# Side-chain changes in a minibinder against an acyl dehydratase

The target is an acyl dehydratase from Pseudomonadota.

Target sequence: MSETAAILSQPGKLYLDDLQPGQHHVTGTRTLDADAIKAFAAQFDPQPFHLDEEAAATSFFGGLAASGWHTAATTMRLMVDGLPIAGGVIGAGVEMSWPTPTRPGDTLQAHCEILEVRPSRSRPDRGMVTIRTETRNQRDEVVQLMTTKVVVFRRPAGA

Starting binder sequence: SRFRIGKPTKIILDLGDNFYIYLFFFPVSYTDKNGERRLETRVVFIAPYGDDGRTDEELEALARSVLEDYMDFFLDDLFNN

The two are predicted to dock like this:
């Protein structure tokens, strides 16, 4: 198996040379309704407080809330669409927290900050980019804070 | 080598509308700055940009290479801080 998968040039995509510390990228939005919240939880996080309004009302959340994993998956979708890194969003070294629950009807938007760009030691065609992402709802509350290291390829030579 | 990366376990999250997140869980071992062997599990996630045409084998190889780069940076920082 090849150690390095070469990325052909992709028009309109971001490559390593396009990214610098201090840049901010704001994505589009996605709205999560109650049906979507329950459907995700039924598959991936079937806790009563993510599935049932009555159970949720007496829970720690005080009402139906999206699974934190659902908020994370939605954030990844927002990032893929709004931070179009060539080859996709591919990362390691993830830290996440959920300061405020995501509620039915919330409209989410990700605010991504490039914190660091480090060329790979052994693979000159790429680097590792540290991205801090705040996912905010329509009330400007942070529903997820994430810091991750994402691989970004250099633009392929010529051709 | 400062670290070893074993065979991963793959999990695929199907989020609908042909959107998937691939999670590769790798066993990793390395020796820390105190000379102690560490055995950890580390995850690499891949959220594909649309239909990129890569095979499962290509995605796993990519995930491994990403973890290798991450581990180099991690160990550089560990020994330099």
């Amino acid at each position: 198996m090849s150690e390095t998968a070469a990325i052909l040039s992709q028009p309109g995509k971001l490559y390593l040379d396009d990214l610098q510390p201090g840049q901010h990228h704001v994505t589009g939005t996605r709205t999560l309704d109650a049906d979507a919240i329950k459907a995700f939880a039924a598959q991936f996080d079937p806790q009563p407080f993510h599935l049932d309004e009555e159970a949720a009302a007496t829970s720690f959340f005080g009402g139906l809330a999206a699974s934190g994993w659902h908020t994370a998956a939605t954030t990844m979708r927002l990032m893929v669409d709004g931070l179009p890194i060539a080859g996709g969003v591919i990362g390691a070294g993830v830290e996440m927290s959920w300061p405020t629950p995501t509620r039915p009807g919330d409209t989410l938007q990700a605010h991504c900050e490039i914190l660091e760009v480090r060329p790979s030691r052994s693979r000159p065609d790429r680097g590792m980019v540290t991205i801090r992402t705040e996912t905010r709802n329509q009330r400007d509350e942070v529903v997820q804070l994430m810091t991750t290291k994402v691989v970004v390829f250099r633009r392929p030579a010529g051709a | 080598s400062r670290f070893r990366i074993g065979k991963p376990t793959k999990i695929i999250l199907d989020l609908g509308d042909n959107f998937y997140i691939y999670l590769f869980f790798f066993p990793v071992s390395y020796t820390d700055k105190n000379g102690e062997r560490r055995l950890e599990t580390r995850v690499v996630f891949i959220a594909p940009y649309g239909d990129d045409g890569r095979t499962d084998e290509e995605l796993e190889a990519l995930a491994r290479s990403v973890l290798e780069d991450y581990m180099d940076f991690f160990l550089d920082d560990l020994f330099n801080n």

All structures and binding effects described here are computed rather than measured.

## 1. Mutant D69P

Swapped into the starting design, the D69P change impairs predicted binding. In the binder's helix, D69 forms a hydrogen bond with target S120 and a salt bridge with target R123, whereas proline only grazes the target. Proline also lacks the backbone NH that a helix uses for hydrogen bonding, so distortion may compound the loss of these polar contacts. The starting design remains the running best.

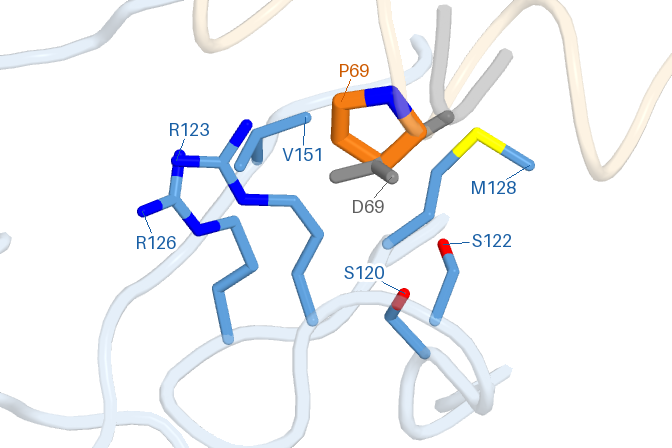
D69P, with the old side chain in gray, the new one in orange and target residues, including S120, R123 and R126, in blue. Dashes in these pictures mark polar contacts in a single prediction; the discussion ignores those that don't recur across predictions.

## 2. Mutant R2F

Predicted engagement of the target by the R2F mutant is essentially unchanged. R2, in a binder loop, holds its positive charge near target R121. Phenylalanine removes that pairing but finds no lasting contact, and the result suggests that the repulsion costs little. The change is not kept.

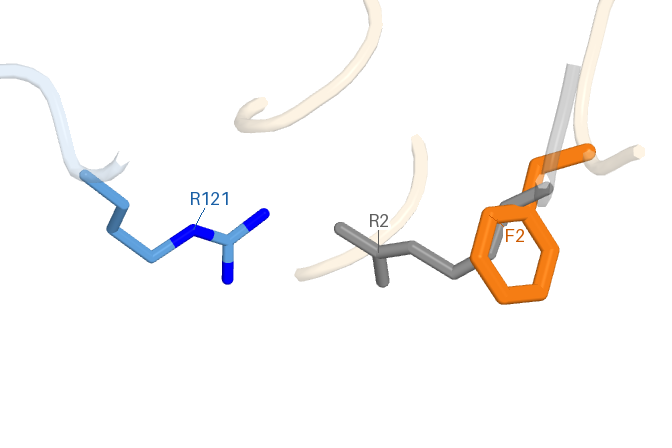
R2F, shown with target R121.

## 3. Mutant P48F+S65D

Introducing P48F+S65D into the binder raises its predicted affinity. In the helix, S65 lies against target R123 and hydrogen-bonds to target R126; aspartate gives up that hydrogen bond but keeps the packing and forms a salt bridge with R123. In the third strand, P48 brushes target V80 and G88, while F48 has no persistent partner. Elsewhere, binder D17 gains a salt bridge with target R77, and binder Y49 a hydrogen bond to target D81.

A carboxylate beside two arginines is a plausible source of the gain, but neither change is tested alone. Both enter the running best.

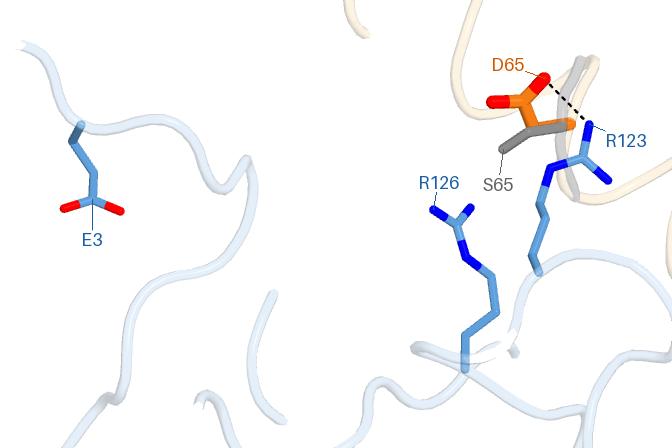
S65D, shown with target E3, R123 and R126.

## 4. Mutant V43F

The V43F mutant is predicted to be a better binder. V43, in the third strand, only skims target G91, A92 and G93, whereas phenylalanine packs against target V94. The larger ring probably covers nonpolar surface that valine cannot reach. Binder D65 also gains a salt bridge with target R126, which may contribute. V43F is carried forward.

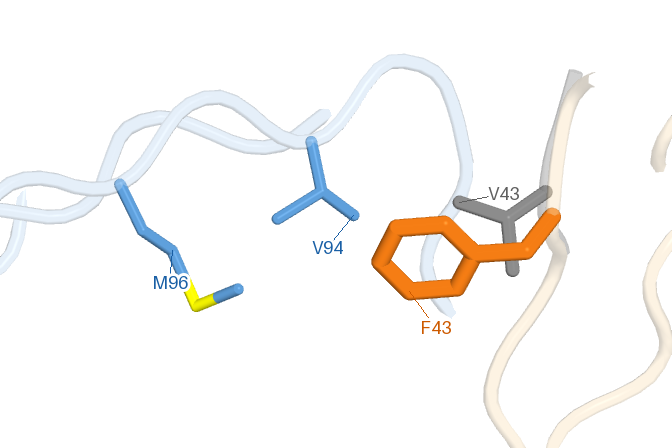
V43F, shown with target V94 and M96.

## 5. Mutant D17E

When D17E is introduced, the modelled complex is about as tight as that of the running best. D17, in a binder loop, already forms a salt bridge with target R77. The longer glutamate keeps it, rests against R77 and also pairs with target R30. Exposed salt bridges often add little, and some packing lost along the binder's helix may offset any benefit. Aspartate is retained.

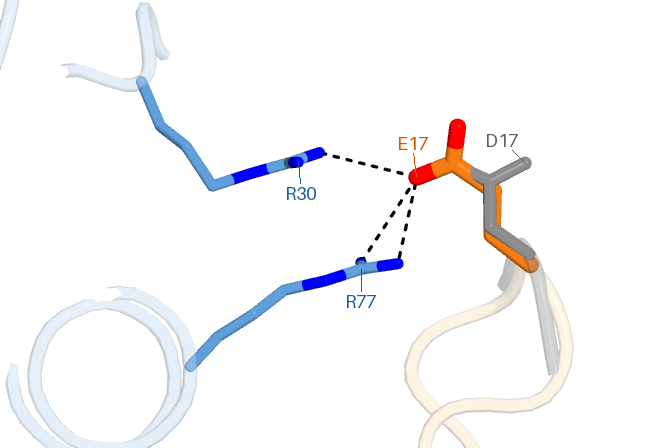
D17E, shown with target R30 and R77.

## 6. Mutant L15V

The L15V change loosens the binder's predicted hold on the target. L15, in the first strand, packs against target F40 and A73, and its backbone hydrogen-bonds to target R77. Valine keeps only the F40 contact, and neighbouring binder G16 also loses its backbone bond to R77. The shorter side chain apparently cannot span this patch, and gains elsewhere do not compensate. Leucine stays.

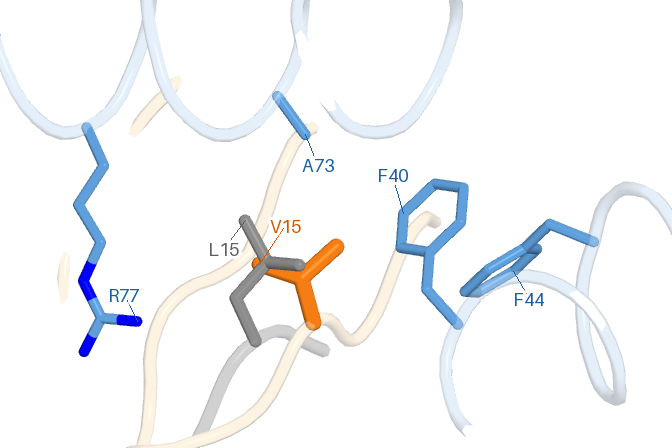
L15V, shown with target F40, F44, A73 and R77.

## 7. Mutant L15P

Placed in the running best, L15P impairs computed binding. Proline retains none of leucine's contacts with target F40, A73 and R77, and its constrained backbone is generally ill suited to a strand. Together with the valine result, this suggests that the position depends on leucine's reach. The change is discarded.

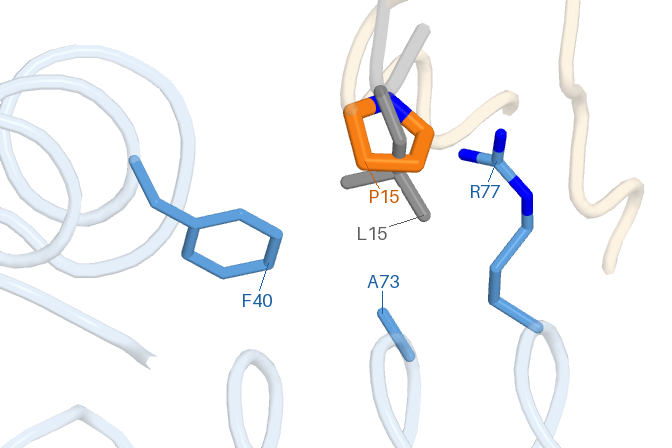
L15P, shown with target F40, A73 and R77.

## 8. Mutant F73Q

Predicted engagement of the target strengthens with F73Q. In the helix, F73 lies against target R118, S120 and M128. Glutamine keeps the R118 and M128 contacts and adds none, so the contacts do not explain the gain. One possibility is that an amide suits this largely polar neighbourhood better than an aromatic ring. F73Q joins the running best.

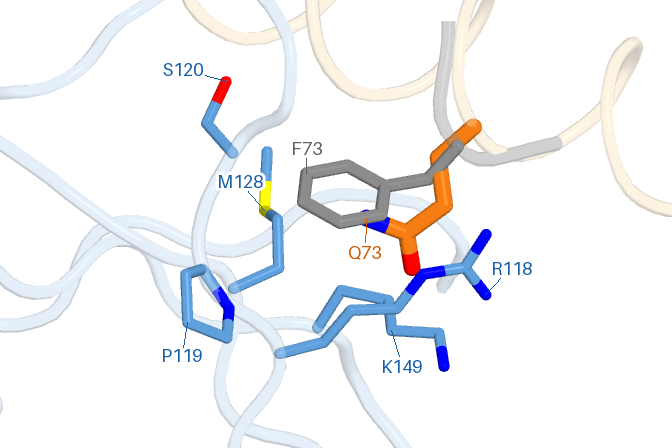
F73Q, shown with target residues including R118, S120 and M128.

## 9. Mutant F45M

Introducing F45M lowers the binder's predicted affinity. From the third strand, F45 packs against target M76, V89, G91, V94 and T148, while its backbone hydrogen-bonds to that of G91. Methionine preserves the backbone bond but packs only against M76 and V94. A slender, flexible chain probably fills this mostly nonpolar site less completely than a ring. Phenylalanine is retained.

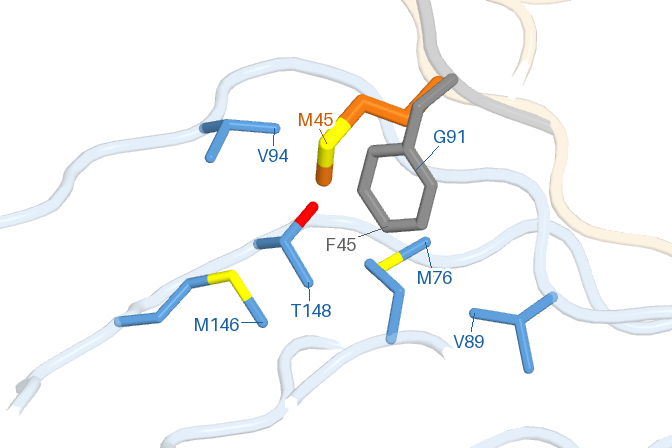
F45M, shown with target residues including M76, V89, G91, V94 and T148.

## 10. Mutant F19L

The F19L mutant is expected to be a worse binder. At this second-strand position, leucine touches target R77 and V80 just as phenylalanine does, so the partners alone do not explain the result. A flat ring may cover the arginine better, or may support binder I21, which loses its contact with target A73 in the mutant. The running best keeps F19.

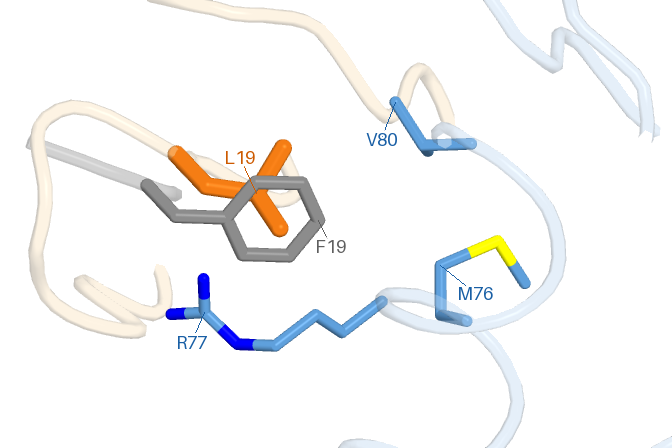
F19L, shown with target M76, R77 and V80.

## 11. Mutant Y70R

When Y70R is introduced, the predicted complex is weaker. Y70 extends from the helix to lie against target A92, G93 and K149; arginine leaves these for target M128. Binder F45 also loses its contact with target V94. The likely costs are the missing ring and a positive charge brought into an already basic region. The change is not adopted.

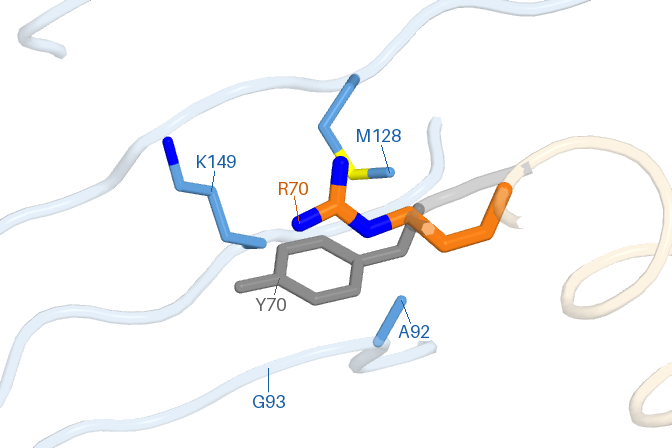
Y70R, shown with target A92, G93, M128 and K149.

## 12. Mutant L13A+F45L

With L13A+F45L, the binder's modelled hold on the target is looser. In the first strand, L13 contacts target F40 and F44, but alanine reaches only F44. In the third strand, L45 keeps the backbone bond to target G91 and the packing against M76 and G91, but loses V89, V94 and T148. Both changes reduce hydrophobic contact, and their shares of the loss cannot be separated. Neither is kept.

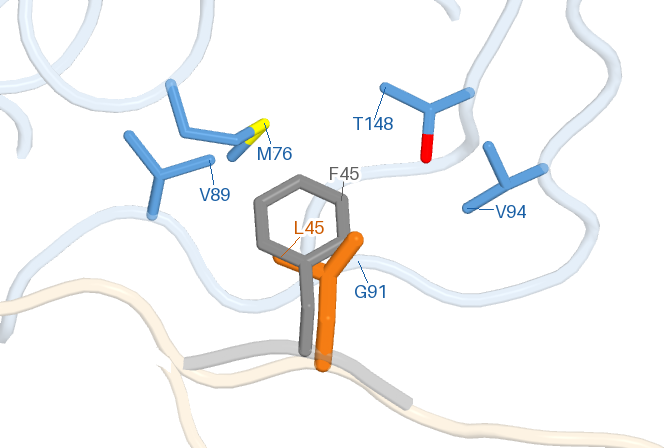
F45L, shown with target M76, V89, G91, V94 and T148.

## 13. Mutant R2I

Swapped into the running best, R2I does not appreciably alter predicted binding. Like phenylalanine earlier, isoleucine removes the charge near target R121 without settling against the target. Binder D72 gains a salt bridge with target R123, to no evident net effect. This loop position appears to matter little, and R2 stays.

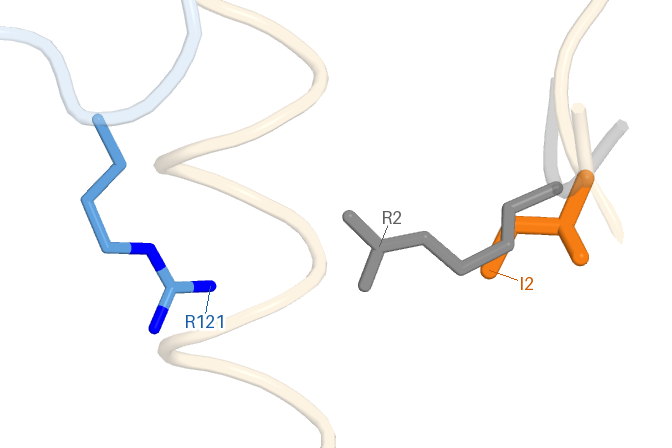
R2I, shown with target R121.

## 14. Mutant F25T+D65N

Computed engagement of the target wanes with F25T+D65N. F25, in the second strand, rests against target W69, a contact that threonine loses. In the helix, neutral N65 replaces the salt bridges to target R123 and R126 with hydrogen bonds to target E3 and R123. The result fits a preference for negative charge at position 65, but the lost aromatic contact could equally be responsible. Both changes are set aside.

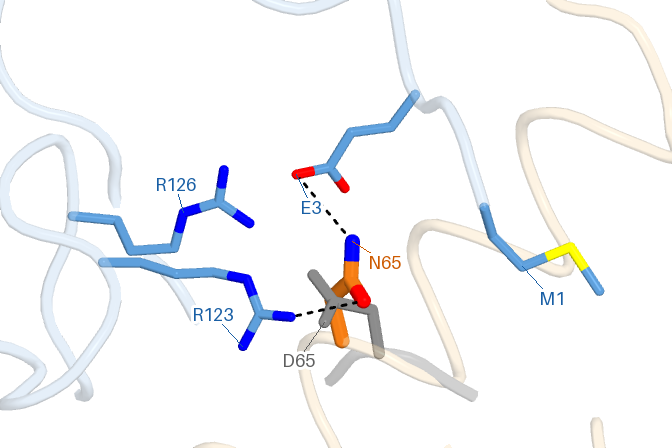
D65N, shown with target M1, E3, R123 and R126.

## 15. Mutant F45Y

Introducing F45Y lowers predicted affinity. Tyrosine keeps the third strand's backbone bond to target G91 and most of phenylalanine's packing, but hydrogen-bonds to target T148 instead of packing against it. That bond may not repay the cost of stripping water from the hydroxyl, or the extra atom may crowd the site. F45 remains in the running best.

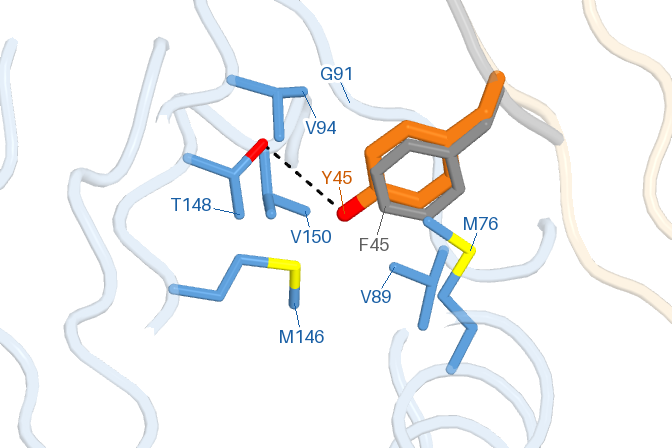
F45Y, shown with target residues including M76, V89, V94 and T148.

## 16. Mutant L23F

L23F is predicted to be a roughly neutral change. L23, in the second strand, makes only glancing contact with target W69, whereas phenylalanine packs against target W69 and M76. The contacts do not explain why this added packing brings no benefit. The change is not carried forward.

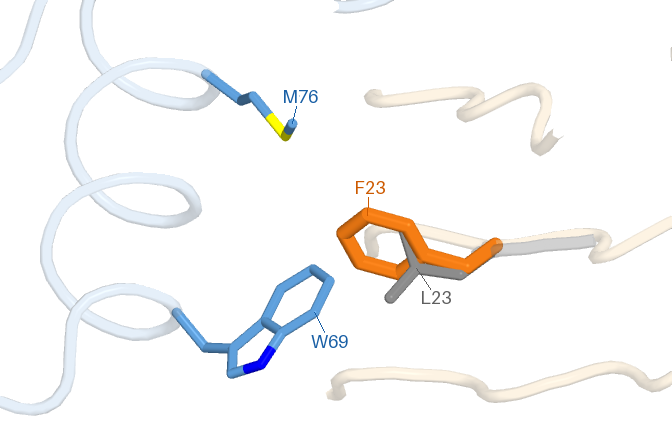
L23F, shown with target W69 and M76.

## The resulting design and what the predictions favor

The overall best design carries V43F+P48F+S65D+F73Q. It is predicted to bind far better than the starting design, and its interface is modelled with confidence.

Final binder sequence: SRFRIGKPTKIILDLGDNFYIYLFFFPVSYTDKNGERRLETRFVFIAFYGDDGRTDEELEALARDVLEDYMDQFLDDLFNN

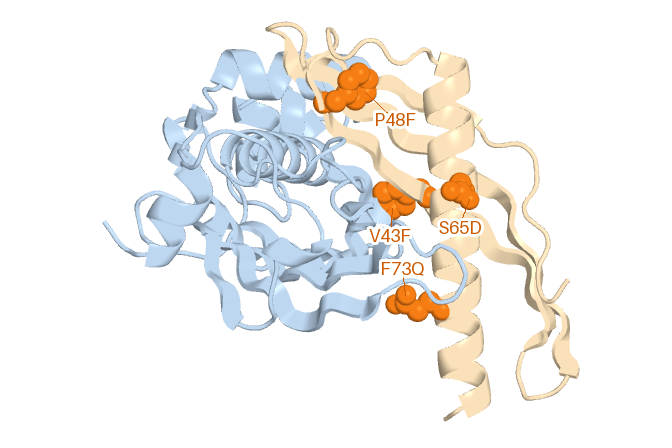
The whole final complex, with the target in pale blue, the binder in pale orange and the side chains that differ from the start as orange spheres.

The predictions favor a binder whose third strand pairs with the target backbone, through F45 and A47 to target G91 and V89, and covers the adjacent surface with hydrophobic side chains. Phenylalanine is preferred to methionine and tyrosine at position 45, and to valine at position 43, where it reaches target V94. On the other strands, the preferred residues are leucine at 15, beside target A73, and phenylalanine at 19, over target R77 and V80.

Along the binder's helix, the predictions favor acidic and polar residues facing the target's arginine-rich stretch from R118 to R126: aspartate at 69, glutamine at 73 and probably aspartate at 65, although that position is only ever changed alongside another. Position 70 is better served by tyrosine, lying against target A92, G93 and K149.

The changes to avoid, on these predictions, are proline at binder positions 15 and 69, smaller side chains at 15, 19 and 45, a hydroxyl on the ring at 45, and arginine at 70. Removing the charge at position 2 or adding contacts at 17 and 23 makes little difference, so the target appears to reward a close fit at particular positions more than additional contact in general.